Designing a minibinder against an Ada metal-binding domain

The site on this Ada metal-binding domain-containing protein from Bacteroidota posed a problem of mixed chemistry. Arginines, lysines, histidines and small polar residues lay among a few hydrophobic side chains, so a binder had to cover the surface while compensating the polar groups it took away from water. All structures and binding effects described here came from computation rather than experiment.

Target sequence: MVLHTEVTDVELRQEIRRGQLVLAGHRQSKTYGKLRCRSGQRMHRENRIFFESESEALVLGYRPCGSCMHAAFKKWKHGVI

Starting 83-residue minibinder: SKKRFLKFLKYVVDNYDMSNKEIIKAAKRLKKMLKKVDLGKYQKKLLKRINEFEIGAKKGDSLKVENAAMFLETLYYLVFYDN

Predicted complex (target, then binder):
Amino acid sequence: MVLHTEVTDVELRQEIRRGQLVLAGHRQSKTYGKLRCRSGQRMHRENRIFFESESEALVLGYRPCGSCMHAAFKKWKHGVI
Amino acid sequence: SKKRFLKFLKYVVDNYDMSNKEIIKAAKRLKKMLKKVDLGKYQKKLLKRINEFEIGAKKGDSLKVENAAMFLETLYYLVFYDN
Repeated sequence: MVLHTEVTDVELRQEIRRGQLVLAGHRQSKTYGKLRCRSGQRMHRENRIFFESESEALVLGYRPCGSCMHAAFKKWKHGVI
Repeated sequence: SKKRFLKFLKYVVDNYDMSNKEIIKAAKRLKKMLKKVDLGKYQKKLLKRINEFEIGAKKGDSLKVENAAMFLETLYYLVFYDN
């Protein structure tokens, strides 16, 4: 995982382009979602975290966004993930 | 009704970049509507986060507003999918 506050925008764009970072999260609400999700794109830099995988986000206690990842949200709500 | 509350909550969460004055008005309306519905285990959690949303706007604290809005978004989907 990578905190937005700990990397430059250049470094971040490179990691995303290489497929190393695939999800974004909100540190206070512990929500993760797709990189292109509007909520993820407008959040404050201080709250933004990036994950290499859904498994990493889940291990770190994040839950899927109900909007952009509704199937994963339902699985999480029902204890499947 | 529950449907009307959820519809307005979704609108507010989707547009939390509105002005602080509009946020304060929206929070007060959400609390009035919340008193008229029973959302069970989510009732106290919703009230808590709506209050944080209002307080953030009163203080001009955009980070606090965002944090509350993101918690409210999760609560919206928990209630929405609980049926």

The binder initially engaged mostly through helix 4, running from S62 beside target H44 to D82 beside target K77. The end of helix 1 and the following loop met target R38 and R42. Each mutant was compared with its parent sequence, the best design at that point, and only improvements were carried forward.

Following M70L, F71R and L78Q, the target was predicted to be bound worse than by the parent sequence. Along helix 4, M70 had rested on target H26 and S39, F71 on Q28 and S29, and L78 on F73, W76 and K77. The mutant could not be placed reliably, and no single replacement could be blamed.

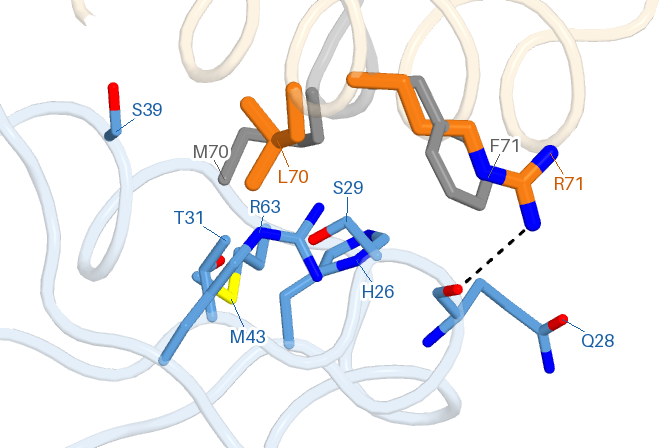
M70L and F71R near target H26, Q28, S29 and S39, with old side chains gray, new ones orange and target residues blue. Only one of the repeated predictions is pictured each time, with dashes for its possible hydrogen bonds; the description keeps to bonds found in a majority of the models.

The consequence of E66S with F71Y was greatly weakened predicted binding. Binder E66 had hydrogen-bonded to target H26, N47 and the backbone of H44. Serine was probably too short to do the same, although no dependable structure emerged and the new hydroxyl at 71 may have contributed.

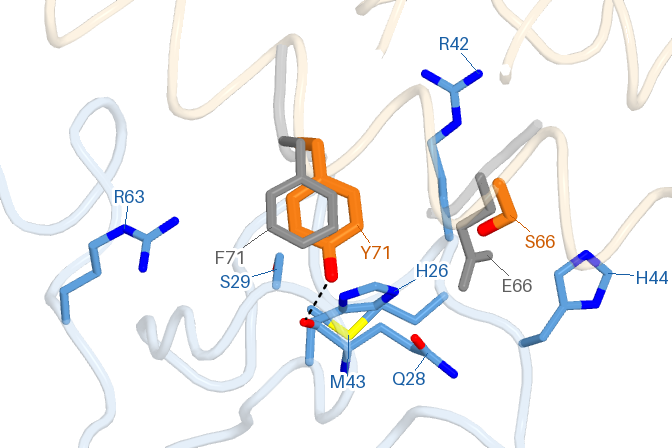
E66S and F71Y near target H26, Q28, S29 and H44.

The computed effect of D14L on binding was neutral. This helix 1 residue hydrogen-bonded to target R38 and R42 through its backbone, and leucine did likewise, which probably explained why the charge was dispensable.

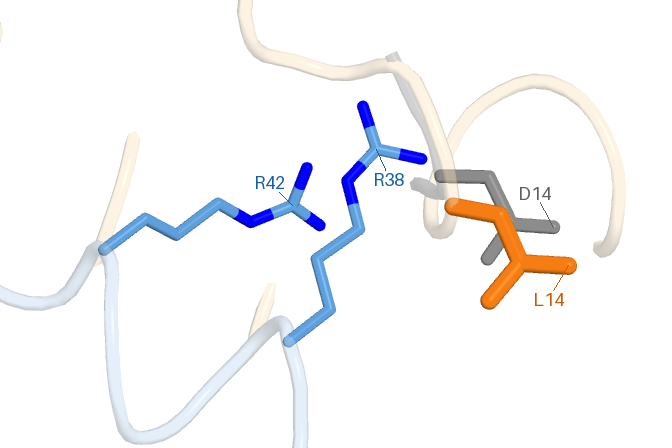
D14L beside target R38 and R42.

The mutant carrying E66D and N67S was classed as affinity-reducing in the prediction. Both original residues had hydrogen-bonded to target H26 and N47. The replacements stayed acidic and polar but were shorter, suggesting that reach mattered, though the modelled complex was too uncertain to confirm this.

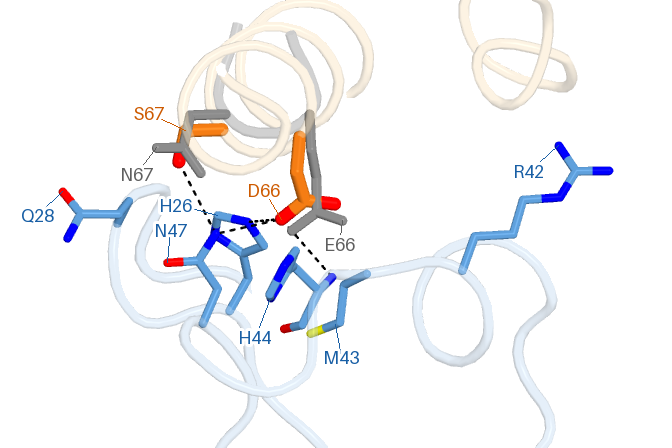
E66D and N67S near target H26, Q28, H44 and N47.

As for the L63G, F71Y and Y77L mutant, it was expected to bind far worse. Binder L63 had leaned on target H44, and Y77 on G66, S67 and F73. Glycine removed a side chain and may have loosened the helix, while leucine removed a ring, but without a trustworthy arrangement the cause stayed open.

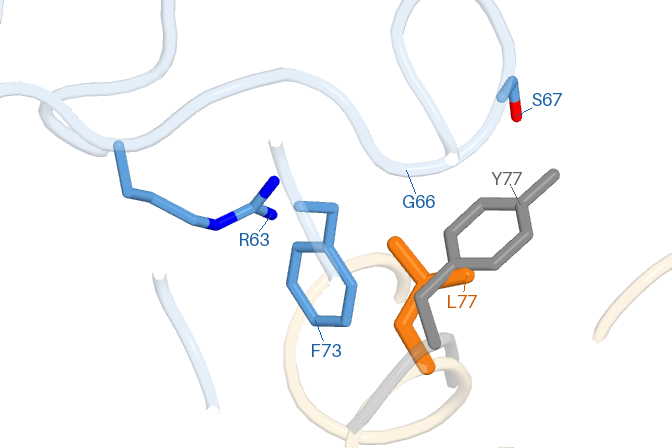
Y77L near target R63, G66, S67 and F73.

After L63M, E66N and M70V, predicted binding fell far below that of the parent sequence. The original residues had together covered target H26, S39, M43 and H44, and the new contacts could not be established. Losing glutamate's length and charge was one plausible cause, and valine's poor fit to a helix another.

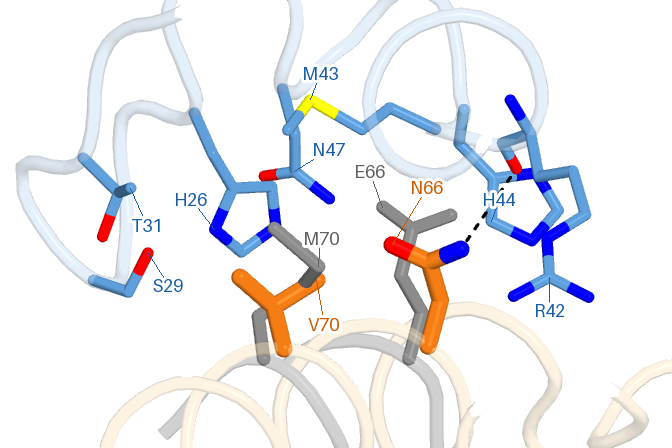
E66N and M70V near target H26, M43, H44 and N47.

Combining L63I with M70F strengthened predicted binding, and both entered the parent sequence. Isoleucine kept the contact with target H44. Phenylalanine retained methionine's contacts with target H26 and S39 and also reached M43, while binder N67 settled against H26. The broad, rigid ring plausibly filled this patch better, although neither replacement was tested alone here.

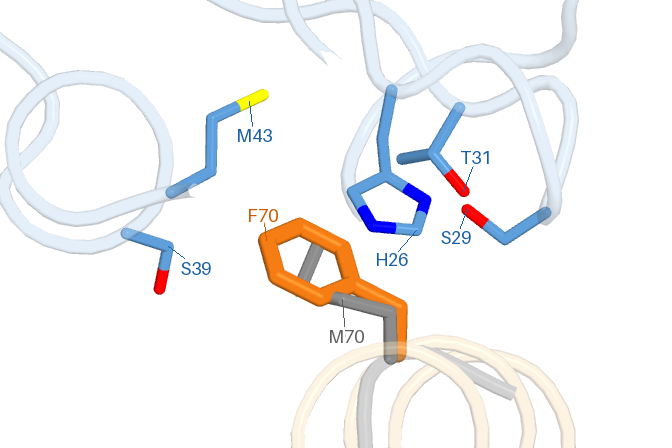
M70F near target H26, S39 and M43.

S62T had a neutral effect on modelled binding and was not kept. Threonine, like serine, offered a hydroxyl at the start of helix 4 and hydrogen-bonded to target H44, so its extra methyl group apparently added little.

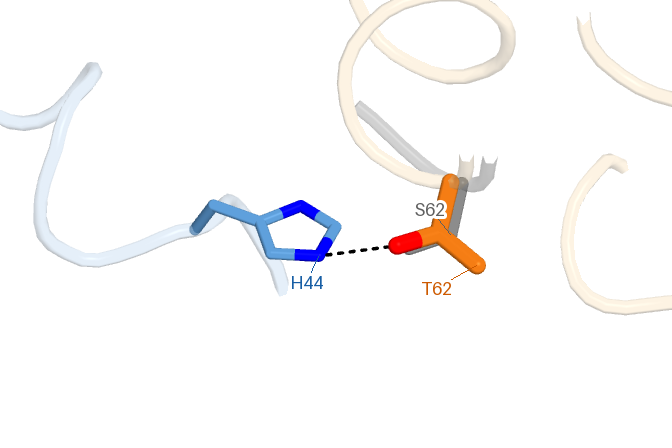
S62T beside target H44.

The E73R and Y77D mutant was predicted to be affinity-neutral. Binder E73 had by then only grazed the target, whereas arginine hydrogen-bonded to target S39. Aspartate at 77 gave up tyrosine's contact with target S67, stayed against G66 and F73, and gained a salt bridge to R63 and a hydrogen bond to the G66 backbone. These polar gains may merely have offset the lost ring.

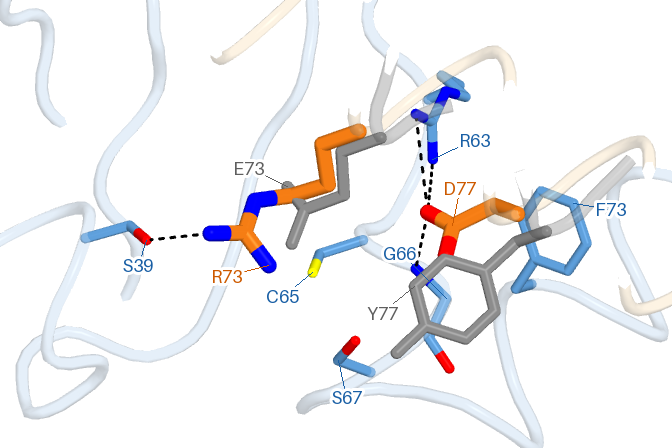
Y77D and E73R near target S39, R63, G66 and F73.

With L78D, the binder was expected to hold the target far better, and this became the parent sequence. Leucine had lain against target F73 and K77. Aspartate instead formed salt bridges with R63 and K77, and the backbone of binder T74 gained a hydrogen bond to R63. A compact carboxylate seemed to suit the space between these basic residues much better than a hydrocarbon.

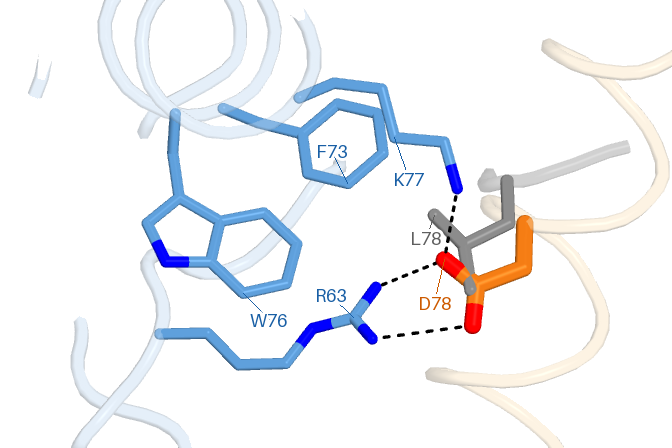
L78D near target R63, F73, W76 and K77.

Following I23V, T74A and F80K, the target was predicted to be bound about as well as before, and none was kept. Binder positions 23 and 80 had no lasting target contact in either form. Alanine at 74 kept the backbone hydrogen bond to target R63 but lost threonine's packing there, and binder D78 lost its salt bridge to K77.

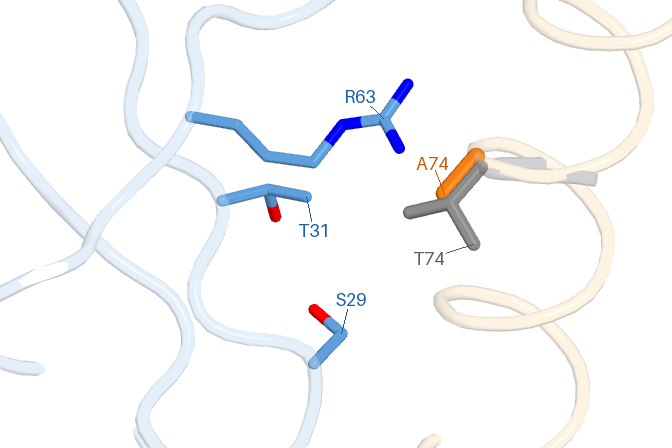
T74A near target S29, T31 and R63.

The consequence of E66T was sharply weakened computed binding. Threonine still touched target H44 but lost glutamate's hydrogen bonds to H26, N47 and the H44 backbone, along with its packing against H26 and M43. Distant contacts also shifted, including loss of the salt bridge from binder D17 to target R38. This lone replacement supported what the earlier combinations had suggested, that the polar cluster needed a long acidic side chain.

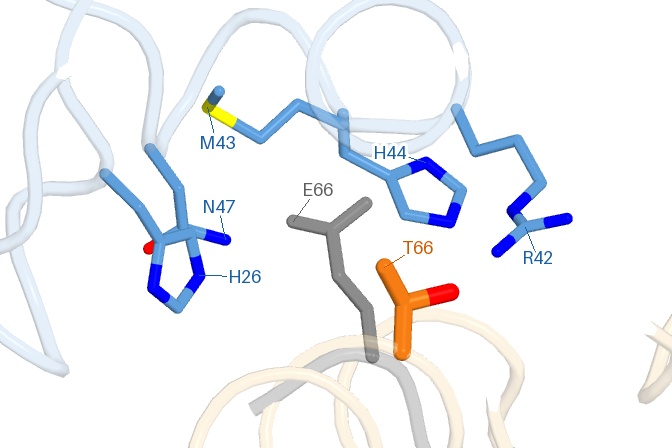
E66T near target H26, M43, H44 and N47.

The effect of F70S on predicted binding was negative. Serine stayed against target H26 and hydrogen-bonded to S29, but left S39 and M43, while binder N67 lost its hold on H26. The new hydrogen bond apparently could not repay the surface that the ring had covered.

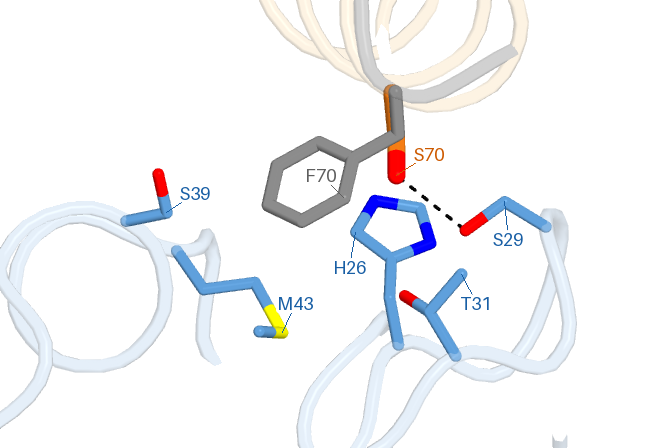
F70S near target H26, S29, S39 and M43.

The F70R mutant was computed to be affinity-reducing. Arginine touched target H26 and hydrogen-bonded to T31, but it too missed S39 and M43, and binder N67 no longer packed against H26. Size alone therefore seemed insufficient at 70, where a nonpolar face was probably what counted.

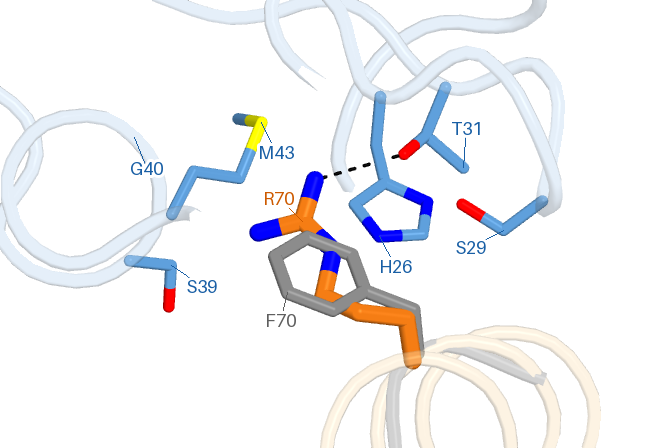
F70R near target H26, T31, S39 and M43.

As for I23V, E73H and T74A together, the mutant was predicted to bind better, and all three were carried forward. V23 in helix 2 made no steady target contact. Histidine at 73 brushed target C65 and S67, where glutamate had brushed only C65, and A74 kept just the backbone hydrogen bond to R63. The earlier neutral mutant had shared I23V and T74A, which pointed to adding H73 or retaining F80, but the contacts did not explain the gain.

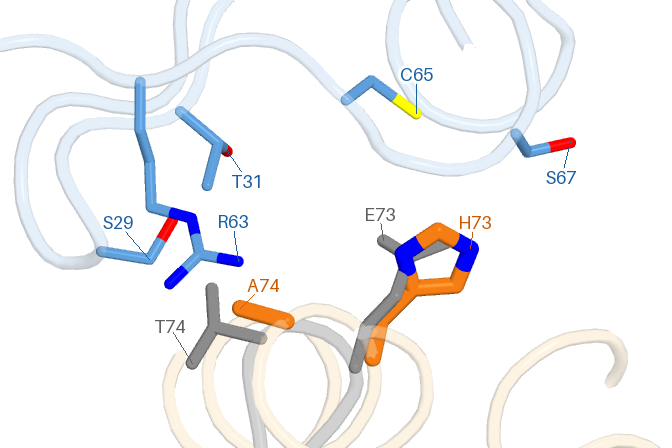
T74A and E73H near target T31, R63, C65 and S67.

After D78E, modelled binding was far worse than for the parent sequence. Glutamate preserved the salt bridges to target R63 and K77 and added packing against R63, and binder D82 gained a salt bridge to K77. Nothing in those contacts accounted for the loss. The extra methylene may have imposed strain or a greater cost of ordering the side chain.

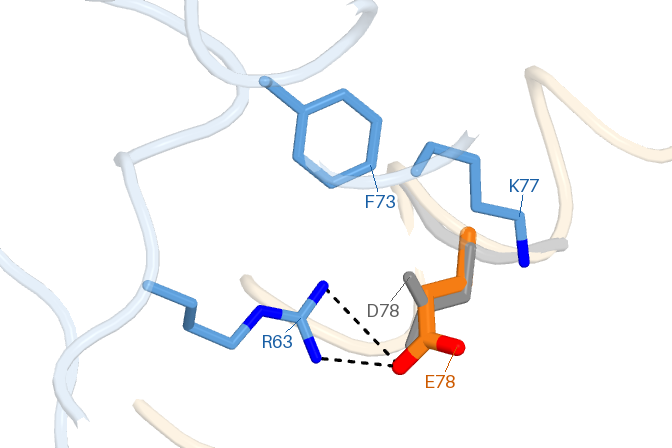
D78E near target R63, F73 and K77.

K36G resulted in preserved predicted binding and was not adopted. Neither lysine nor glycine at this helix 2 position engaged the target consistently, which probably explained the indifference.

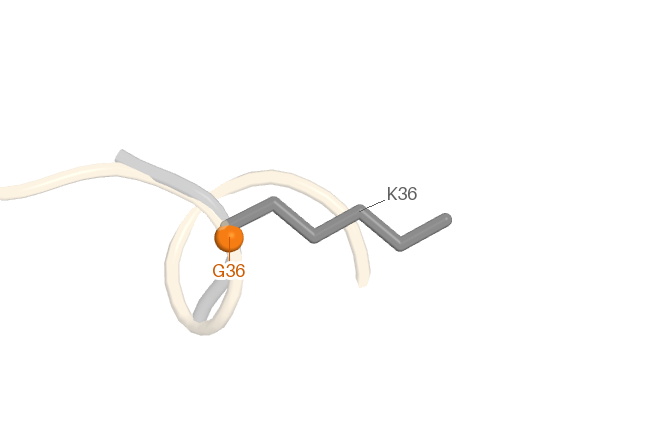
K36G, with no target residue close enough to be drawn.

The joint effect of D14Y, S62T and F71K on computed binding was negative. Tyrosine at 14 exchanged a backbone hydrogen bond to target R42 for a hydrogen bond to S67, and binder Y16 gained contact with R38 and S39. T62 still bonded to target H44, and K71 lay against Q28 and S29 as phenylalanine had. Since S62T alone had been neutral, suspicion fell on the lost ring at 71 or the rearrangement around 14.

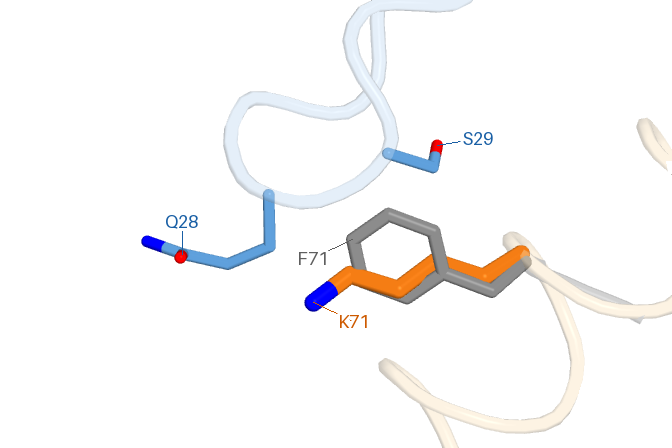
F71K beside target Q28 and S29.

The F70M, F71P and D82N mutant was predicted to be strongly affinity-reducing. Methionine lost the contact with target M43, proline lost Q28, and binder N67 came away from H26. N82 hydrogen-bonded to target K77, which aspartate had scarcely reached. Proline probably distorted the middle of helix 4, though its share could not be separated from the others.

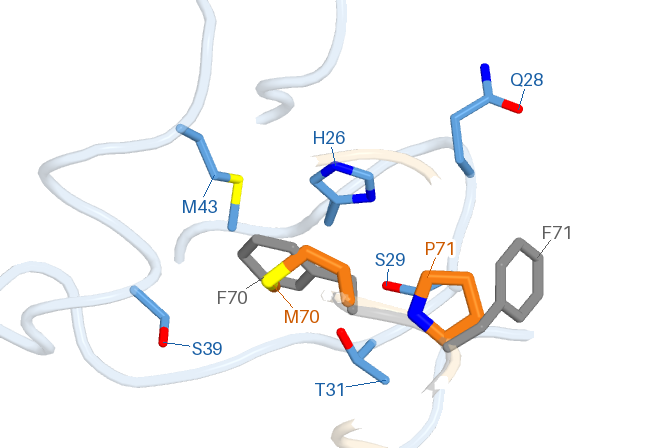
F70M and F71P near target H26, Q28, S29 and M43.

The best design overall carried I23V, L63I, M70F, E73H, T74A and L78D. It was predicted to bind far better than the starting design, with a confidently modelled interface.

Final sequence: SKKRFLKFLKYVVDNYDMSNKEVIKAAKRLKKMLKKVDLGKYQKKLLKRINEFEIGAKKGDSIKVENAAFFLHALYYDVFYDN

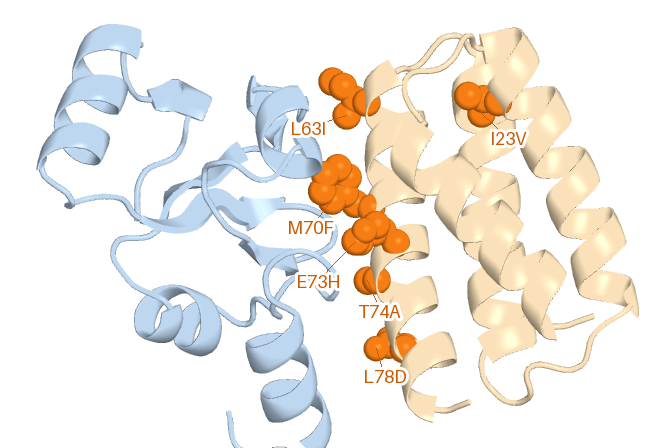
The final complex, with the target pale blue, the binder pale orange and side chains that differ from the start as orange spheres.

The predictions favored an intact helix 4 with closely matched side chains at binder positions 66, 70 and 78. Position 66 called for glutamate, reaching target H26, N47 and the H44 backbone, with N67 bonding alongside it. Position 70 did best with phenylalanine spread across target H26, S39 and M43. Position 78 called specifically for aspartate between target R63 and K77. Supporting these were a small hydroxyl at 62 and an aliphatic residue at 63 against target H44, F71 against Q28 and S29, and Y77 and Y81 around F73, although those rings were never tested singly. Binder positions 14 and 74 hydrogen-bonded through the backbone and tolerated some change.

The predictions argued against shortening E66, lengthening D78 or putting serine or arginine at 70, and, less directly, against replacing F71 or placing glycine or proline in helix 4. At both key acidic positions, they favored choosing side-chain length as carefully as charge.